The starting design was a 63-residue minibinder against the delta subunit of ATP synthase from Desulfurobacteriaceae. It laid its first helix across a mostly helical site, with a small contribution from its second helix.

Starting binder: NEYDKEGKSILRYVSKRLEIMKEIKLLMKQGPSYFKSPEEFKEKARRLLKRFEAVNAADDDDQ

Target: MRLEVRIARRYAKALADVLPNEKLEKVNEEVKTLLTLLDDKAIRYFKSPVVPTEKKKKLVEQVLEKVEVTEELKKVLLLMAEKDRLGILREFASEFEKFVDFRLGKIKAEIVSAVEIDEETLSKIKAKIEELFGKKAEISVKLDPSLIGGFIVKVADKVLDASIKTQLETLKKAIVD

Predicted structure:
């Protein structure tokens, strides 16, 4: 992963983290508008090592007076200007759109099941995941015969284990103790 | 100085592009049915896109 993308992702994450879901689409449109107005000449100006940081900051302040944006976006852009990082504005926009798409899109859930899951059961699991997380879910199913029954639901880095294998292991521990 | 002049030039074409974007937004809101024909709609869209693209190359030529 390129260094510019890593830096841009940090700014994009900081912006996404301070925004409620209801503002994400609006702010994403504001970012895209700025990139439509600011062409290669503007990006070269921001990337130039000979243009003083104060001049780059003044330019973005003047642009933001004309293009009214959400306060959180304004603050992040001014921070990027202060750090002389407006040269990565296109990478920032791309990374921010990924965060927006992820938060407002479907959450990805993988179901690992001992046997095939019928449509009724799959619909109930999907509905439960959507209720728990407040988002639409995109479900994929993987068969793992080593499960004694039941299924495992993986959502983001969390695992919900409803398998009989886990229940049996819990019971075995209670018998020994 | 030259950094100030370059910054002002960028701000000027940003301002011109913003105005043309408002015209494009209005055109898209109106849609083809607002015009006498689909070709009139397309012709106006072509002209607006040309104006938008030309702003960067020749600010003085647009007057």
């Amino acid at each position: 992963m390129r260094l510019e993308v890593r830096i841009a992702r940090r700014y994009a994450k900081a912006l996404a983290d301070v925004l409620p879901n209801e503002k994400l689409e609006k702010v994403n449109e504001e970012v895209k508008t700025l990139l439509t107005l600011l062409d290669d000449k503007a990006i070269r100006y921001f990337k130039s090592p000979v243009v003083p940081t104060e001049k780059k900051k003044k330019l973005v302040e003047q642009v933001l007076e004309k293009v009214e944006v959400t306060e959180e976006l304004k603050k992040v852009l001014l921070l990027m200007a202060e750090k002389d990082r407006l040269g990565i504005l296109r990478e920032f926009a791309s990374e921010f759109e990924k965060f927006v798409d992820f938060r407002l899109g479907k959450i990805k859930a993988e179901i690992v099941s001992a046997v095939e899951i019928d449509e009724e059961t799959l619909s109930k699991i999907k509905a439960k995941i959507e209720e728990l997380f407040g988002k639409k879910a995109e479900i994929s199913v993987k068969l793992d015969p080593s499960l004694i029954g039941g299924f495992i639901v993986k959502v983001a880095d969390k695992v919900l284990d409803a398998s009989i294998k886990t229940q049996l292991e819990t019971l075995k521990k209670a018998i020994v103790d | 100085n030259e950094y100030d002049k370059e910054g002002k030039s960028i701000l000027r074409y940003v301002s011109k592009r913003l105005e043309i974007m408002k015209e494009i937004k209005l055109l898209m809101k109106q849609g083809p049915s607002y015009f006498k024909s689909p070709e009139e709609f397309k012709e106006k869209a072509r002209r607006l896109l040309k104006r938008f693209e030309a702003v960067n190359a020749a600010d003085d030529d647009d007057q």

Binder Y3 and D4 sat by the target's V50–P52 loop and K55. Binder I10, L11, V14 and L18 covered a patch that included target L37, Y45, L59 and V63, while Y13 and R17 faced target D39. All structures were modelled, and every effect on binding is a prediction rather than a measurement. Each mutant was built on and compared with the template, the best design up to that point.

The first mutant was Y13I+R17Y. Y13 had hydrogen-bonded to target D39 and the A42 backbone, and R17 had lain against target L37 and D39. Predicted binding suffered. No reliable pose emerged, possibly because the pair removed both a hydrogen-bond donor and a positive charge beside the acidic D39.

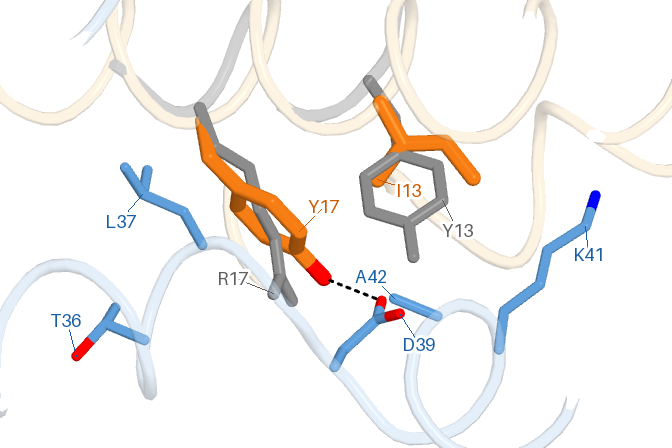
R17Y and Y13I near target L37, D39, K41 and A42, with old side chains in gray, new ones in orange and target residues in blue. Here and below, any dashes link polar atoms that lie close in one sampled model; the discussion ignores those that don't recur across predictions.

In N1L+D4Q+R17N+L18M, the replaced residues had grazed target K55 (N1), formed a salt bridge with it (D4), and contacted target L37 and D39 (R17) or L37 and K66 (L18). Compared with the template, the mutant showed a large loss of predicted affinity. It could not be placed with confidence. Neutralizing two charges that complemented the target was a plausible cause.

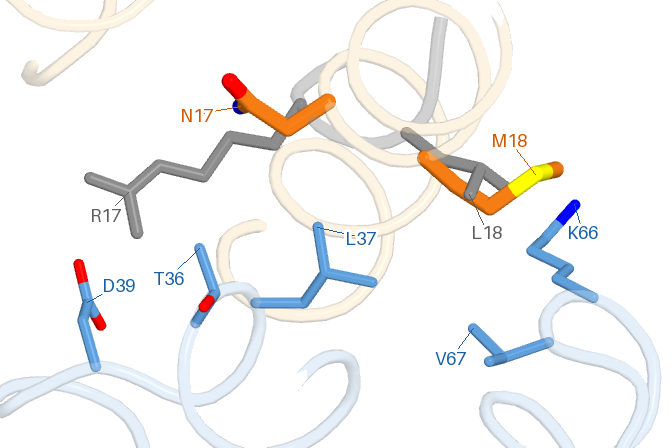
R17N and L18M near target L37, D39 and K66.

Y3N+V14W altered Y3, which had rested on target V50, V51 and P52 and hydrogen-bonded to Y45 and V50, and V14, which had touched target L37. Modelled binding deteriorated sharply, and the pose became uncertain. Asparagine may have been too small to cover the loop, or tryptophan too large to fit beside L37.

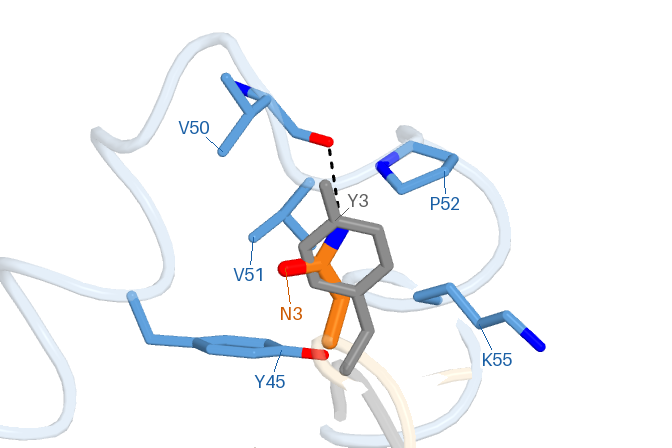
Y3N near target Y45, V50, V51 and P52.

D4E+R17S lengthened the acid paired with target K55 and shortened the residue lying against target L37 and D39. The computed verdict was an impaired binder, with no dependable pose. Since glutamate kept its charge, the lost arginine was the likelier cause, although neither mutation was tested alone.

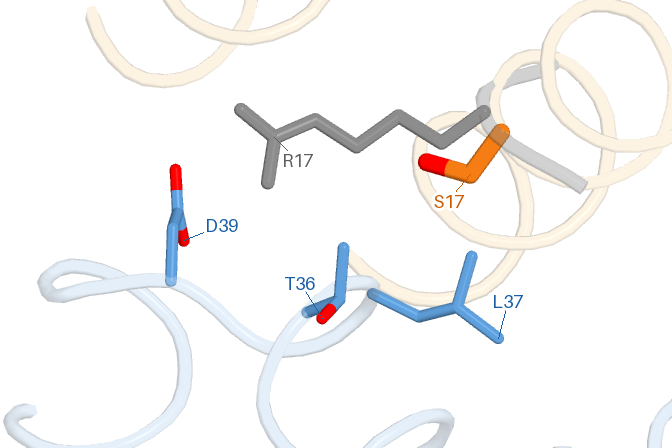
R17S, overlaid on the template's pose, near target T36, L37 and D39.

Y13W+V14A+S15D+M21S changed the hydrogen-bond partners of target D39 (Y13) and K66 (S15), along with two residues touching target L37 (V14 and M21). With these mutations, the complex was predicted to weaken. A14 still reached L37, and salt bridges formed from D15 to target K66 and from binder D59 to target K41. However, W13 and S21 made no stable contact, and D59 approached the like-charged target D39, which may together have outweighed the gains.

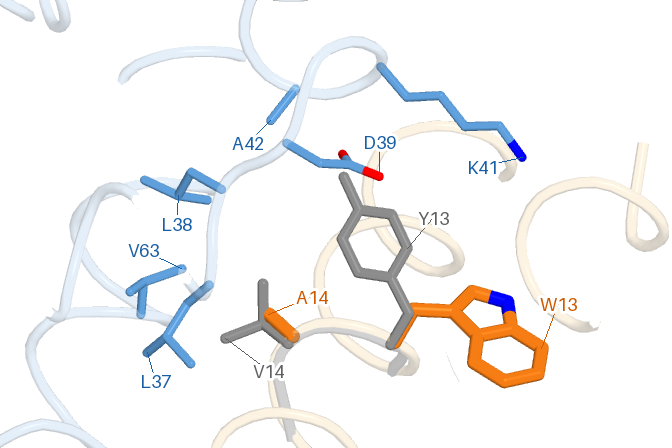
Y13W and V14A near target L37, D39, K41 and A42.

Y3H+S15D+L18V replaced the tyrosine on the target's V50–P52 loop, the serine bonded to target K66, and the leucine spanning target L37 and K66. Predicted binding suffered, and the model gave no trustworthy placement. Smaller side chains at positions 3 and 18 may have left nonpolar surface uncovered at both ends of the site.

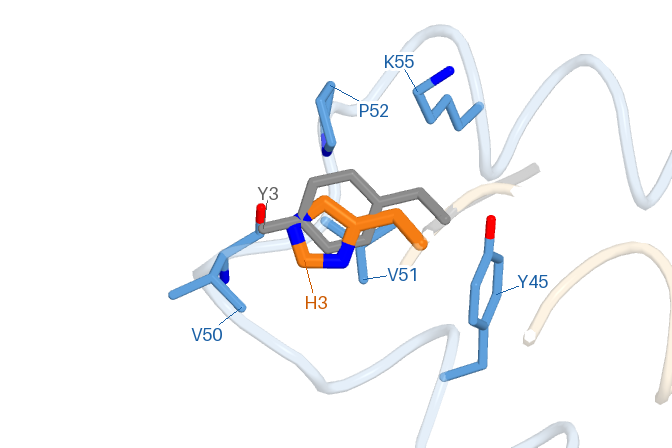
Y3H near target Y45, V50, V51 and P52.

V14A+K50R trimmed the valine against target L37 and exchanged a second-helix lysine that had no stable target contact. Relative to the template, the mutant gained predicted affinity, and it became the new template. A14 kept the L37 contact, while R50 stayed clear of the target. The pose shifted: L18 reached target V67, M21 reached T33, and binder D59 neared D39, while Y13 loosened from target K41 and S15 lost its hydrogen bond to K66. The smaller alanine may have let the helix settle differently, though its effect was not isolated.

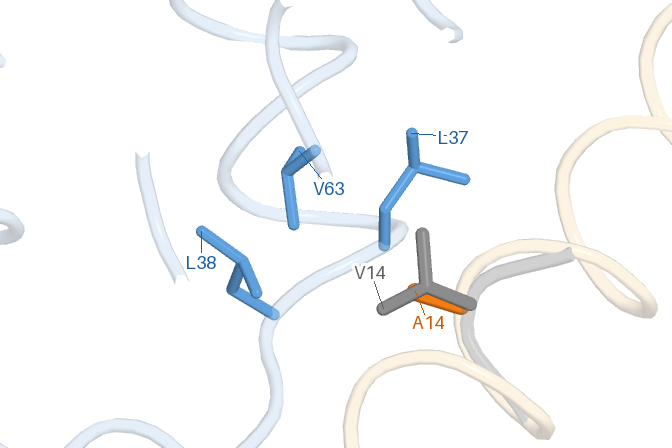
V14A near target L37, L38 and V63.

Y3W enlarged the ring lying on target V50, V51 and P52. Modelled binding held steady, and the template was retained. W3 covered the same residues and kept the backbone hydrogen bond to target Y45. It lost the bond to the V50 backbone, and D4 eased away from target K55. The loop appeared to accept either large aromatic.

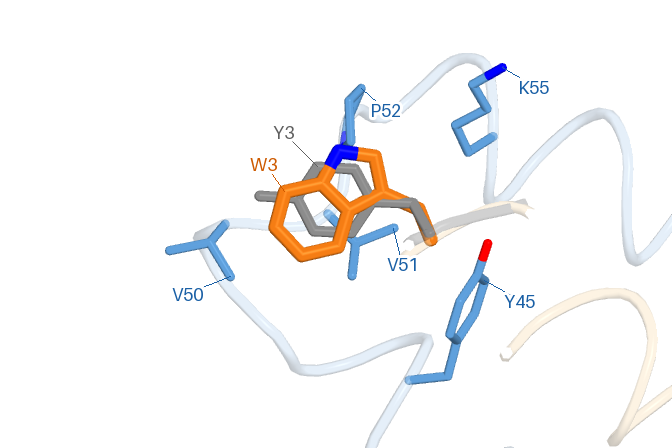
Y3W near target Y45, V50, V51, P52 and K55.

A14G removed the methyl group touching target L37. The prediction was a severely impaired binder, without a reliable pose. This single change showed how sensitive the position was: glycine probably both left a gap against L37 and destabilized the helix.

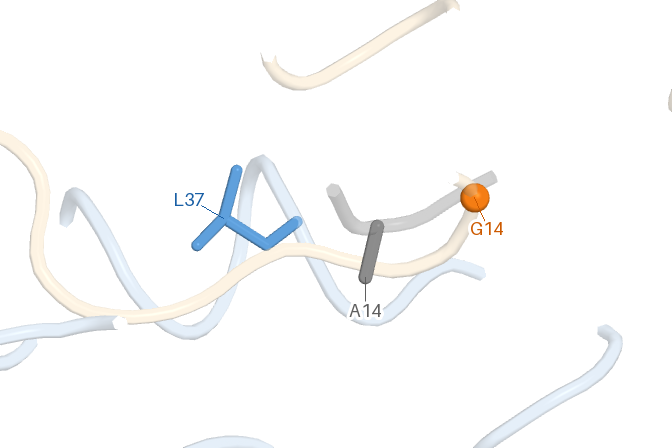
A14G, overlaid on the template's pose, near target L37.

Y3F+D4Y+R17A affected the tyrosine bonded to the target V50 backbone, the salt bridge to target K55, and R17, which now formed a salt bridge with target D39 and a hydrogen bond to the L37 backbone. Owing to these mutations, the modelled complex weakened greatly and its pose was unresolved. Losing both salt bridges seemed a likelier cause than losing the tyrosine hydroxyl.

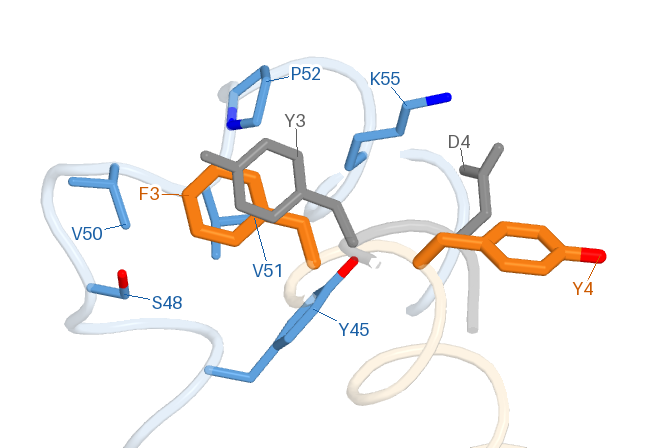
Y3F and D4Y, overlaid on the template's pose, near target Y45, V50, P52 and K55.

E2D shortened an acid at the start of the first helix that had no lasting target contact. Predicted binding improved, and the mutation was carried forward. D2 also stayed off the target, but Y3 traded its packing against target V50 for K55, and D4 lost some contact with K55. These shifts did not clearly explain the gain. Aspartate may have stabilized the helix's first turn.

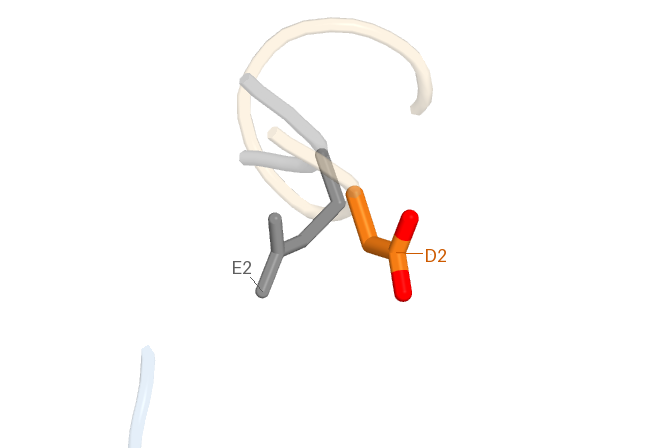
E2D, with no target residue close enough to be drawn.

S15T+E19K+L49R changed the serine against target K66 and two residues without stable target contacts. Compared with the template, the mutant showed higher predicted affinity, and all three mutations were kept. T15 still lay against K66, and neither K19 nor R49 engaged the target, so the contacts left the gain unexplained.

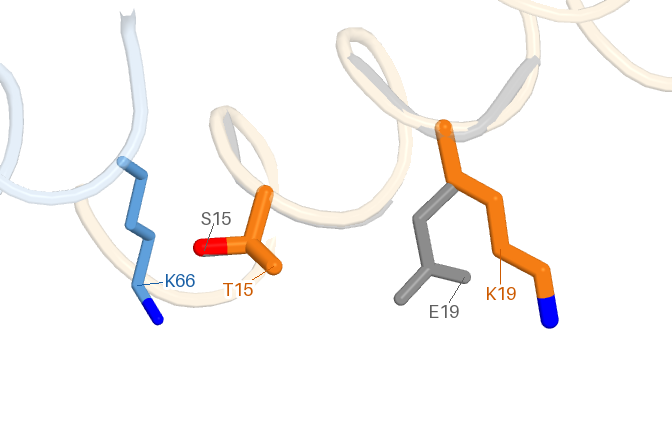
S15T and E19K near target K66.

In I10V+R17Y+K22Q+D59Y, I10 had nestled among target K41, A42, Y45 and L59, and R17 had held target L37 and D39. K22 had brushed target K66, and binder D59 had paired with target K41. Modelled binding deteriorated steeply, and no placement was convincing. The mutant shrank a central hydrophobic residue and removed two salt bridges, any of which could have mattered.

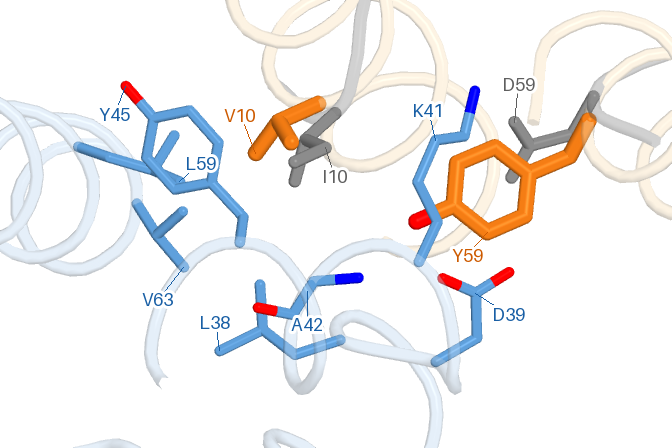
I10V and D59Y, overlaid on the template's pose, near target D39, K41, A42, Y45 and L59.

E6I replaced a glutamate lying against target Y45. The computed verdict was an equivalent binder, and the template stood. I6 touched Y45 and also target K41, suggesting that neither the charge nor extra hydrophobic contact mattered much here.

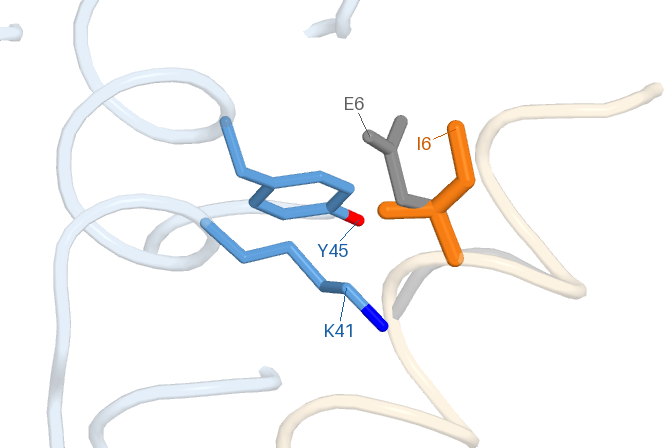
E6I near target K41 and Y45.

E6A+L11F altered the same glutamate and the leucine that contacted target Q62, V63 and K66. With this pair, the complex was predicted to stay about as stable as before, and neither mutation was kept. A6 still touched target Y45. F11 retained Q62 and V63, although both it and T15 lost K66. The site seemed to accommodate a ring without benefiting from it.

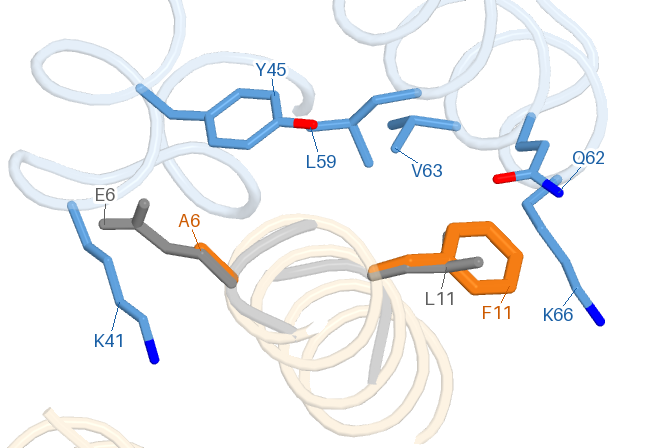
L11F and E6A near target Y45, Q62, V63 and K66.

K22R exchanged a lysine that only skimmed target K66. Predicted binding was essentially unaffected, leaving the template unchanged. R22 formed a hydrogen bond to the K66 backbone, but such a bond at the edge of the site probably gained little over one to water.

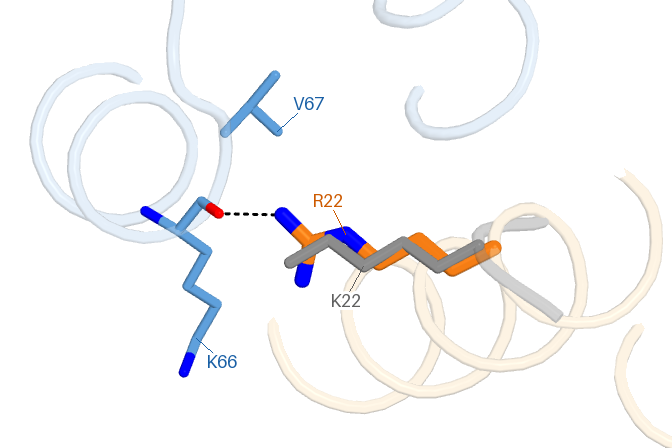
K22R near target K66 and V67.

Y13R+L18V+M21R+K22I replaced two marginal contacts, Y13 with target K41 and K22 with target K66, and two broader ones, L18 with target L37, K66 and V67 and M21 with target T33, T36 and L37. Relative to the template, the mutant lost predicted affinity. R13 formed a salt bridge with D39 but sat close to the positive K41, which lost its contacts with binder S9 and I10. V18 kept only L37, R21 kept only T33, and I22 made no stable contact. Reduced packing and charge repulsion probably outweighed the new ion pair.

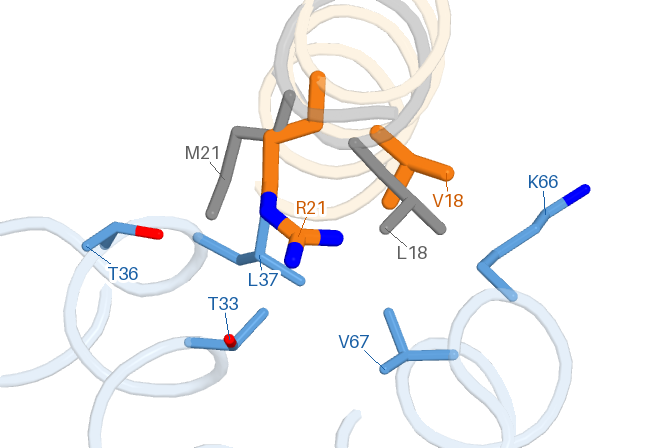
L18V and M21R near target T33, T36, L37, K66 and V67.

E6I+Y13F+M21V+K22R changed the residues lying against target Y45 (E6) and T33, T36 and L37 (M21), and those grazing target K41 (Y13) and K66 (K22). Modelled binding improved, and this mutant became the template. I6 kept Y45 and R22 bonded to the K66 backbone, but F13 had no stable contact and V21 only brushed its neighbors. Binder L11 also lost target V63, and binder Q63 lost a hydrogen bond to target R44. Because E6I and K22R had each been neutral alone, the gain presumably came from Y13F, M21V or the combination, for reasons the contacts did not reveal.

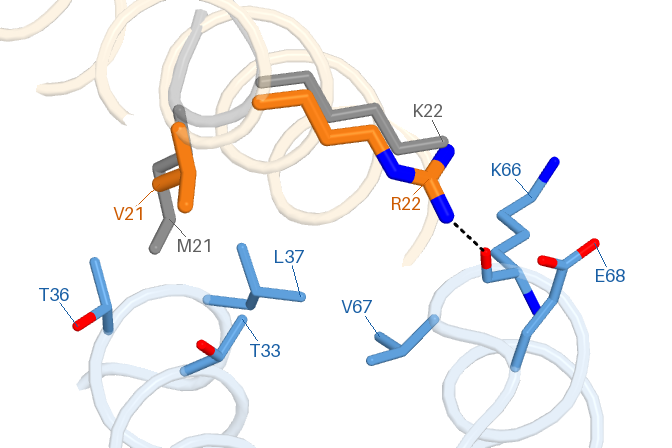
M21V and K22R near target T33, T36, L37 and K66.

K25Q+M28R replaced a lysine hydrogen-bonded to target T33 and a methionine without stable target contact. The prediction was an equivalent binder, and the template was retained. Q25 preserved the T33 bond, suggesting that it needed no charge. R28 stayed off the target, and Y3 lost its backbone hydrogen bond to target Y45.

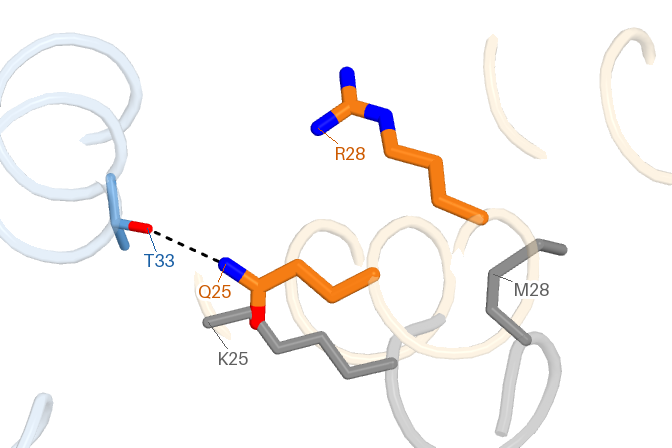
K25Q and M28R near target T33.

The best design overall carried E2D+E6I+Y13F+V14A+S15T+E19K+M21V+K22R+L49R+K50R. It had a confidently modelled interface and was predicted to bind far better than the starting design.

Final binder: NDYDKIGKSILRFATKRLKIVREIKLLMKQGPSYFKSPEEFKEKARRLRRRFEAVNAADDDDQ

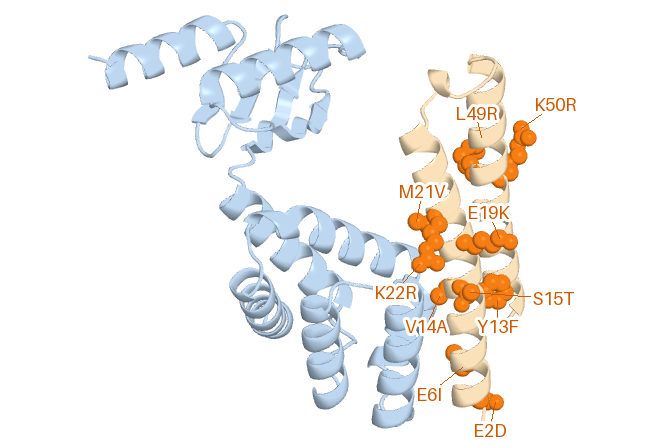
The final complex, with the target in pale blue, the binder in pale orange and the side chains that differ from the start as orange spheres.

Overall, the predictions favored a helix with a nonpolar center and complementary charges on either side. At binder position 3 they favored a large aromatic, tyrosine or tryptophan, against target V51 and P52. I10, L11 and L18 supplied the main hydrophobic packing, from target Y45 and L59 to L37 and V67, with phenylalanine tolerated at 11. Position 14 was best served by alanine against target L37: glycine was strongly disfavored, and tryptophan appeared only in a much weaker mutant.

The favored designs also kept D4 opposite target K55 and R17 opposite target D39 and the L37 backbone. Every mutant that replaced Y3 with a smaller residue, or that replaced D4, I10, R17 or L18, was predicted to bind worse, although each carried other mutations too. Binder positions 6, 22 and 25 were permissive, and extra contacts at 6 or 22 brought no predicted gain by themselves. The changes to avoid were glycine or great bulk at position 14, smaller side chains at the hydrophobic anchors, and loss of the charges facing target K55 and D39.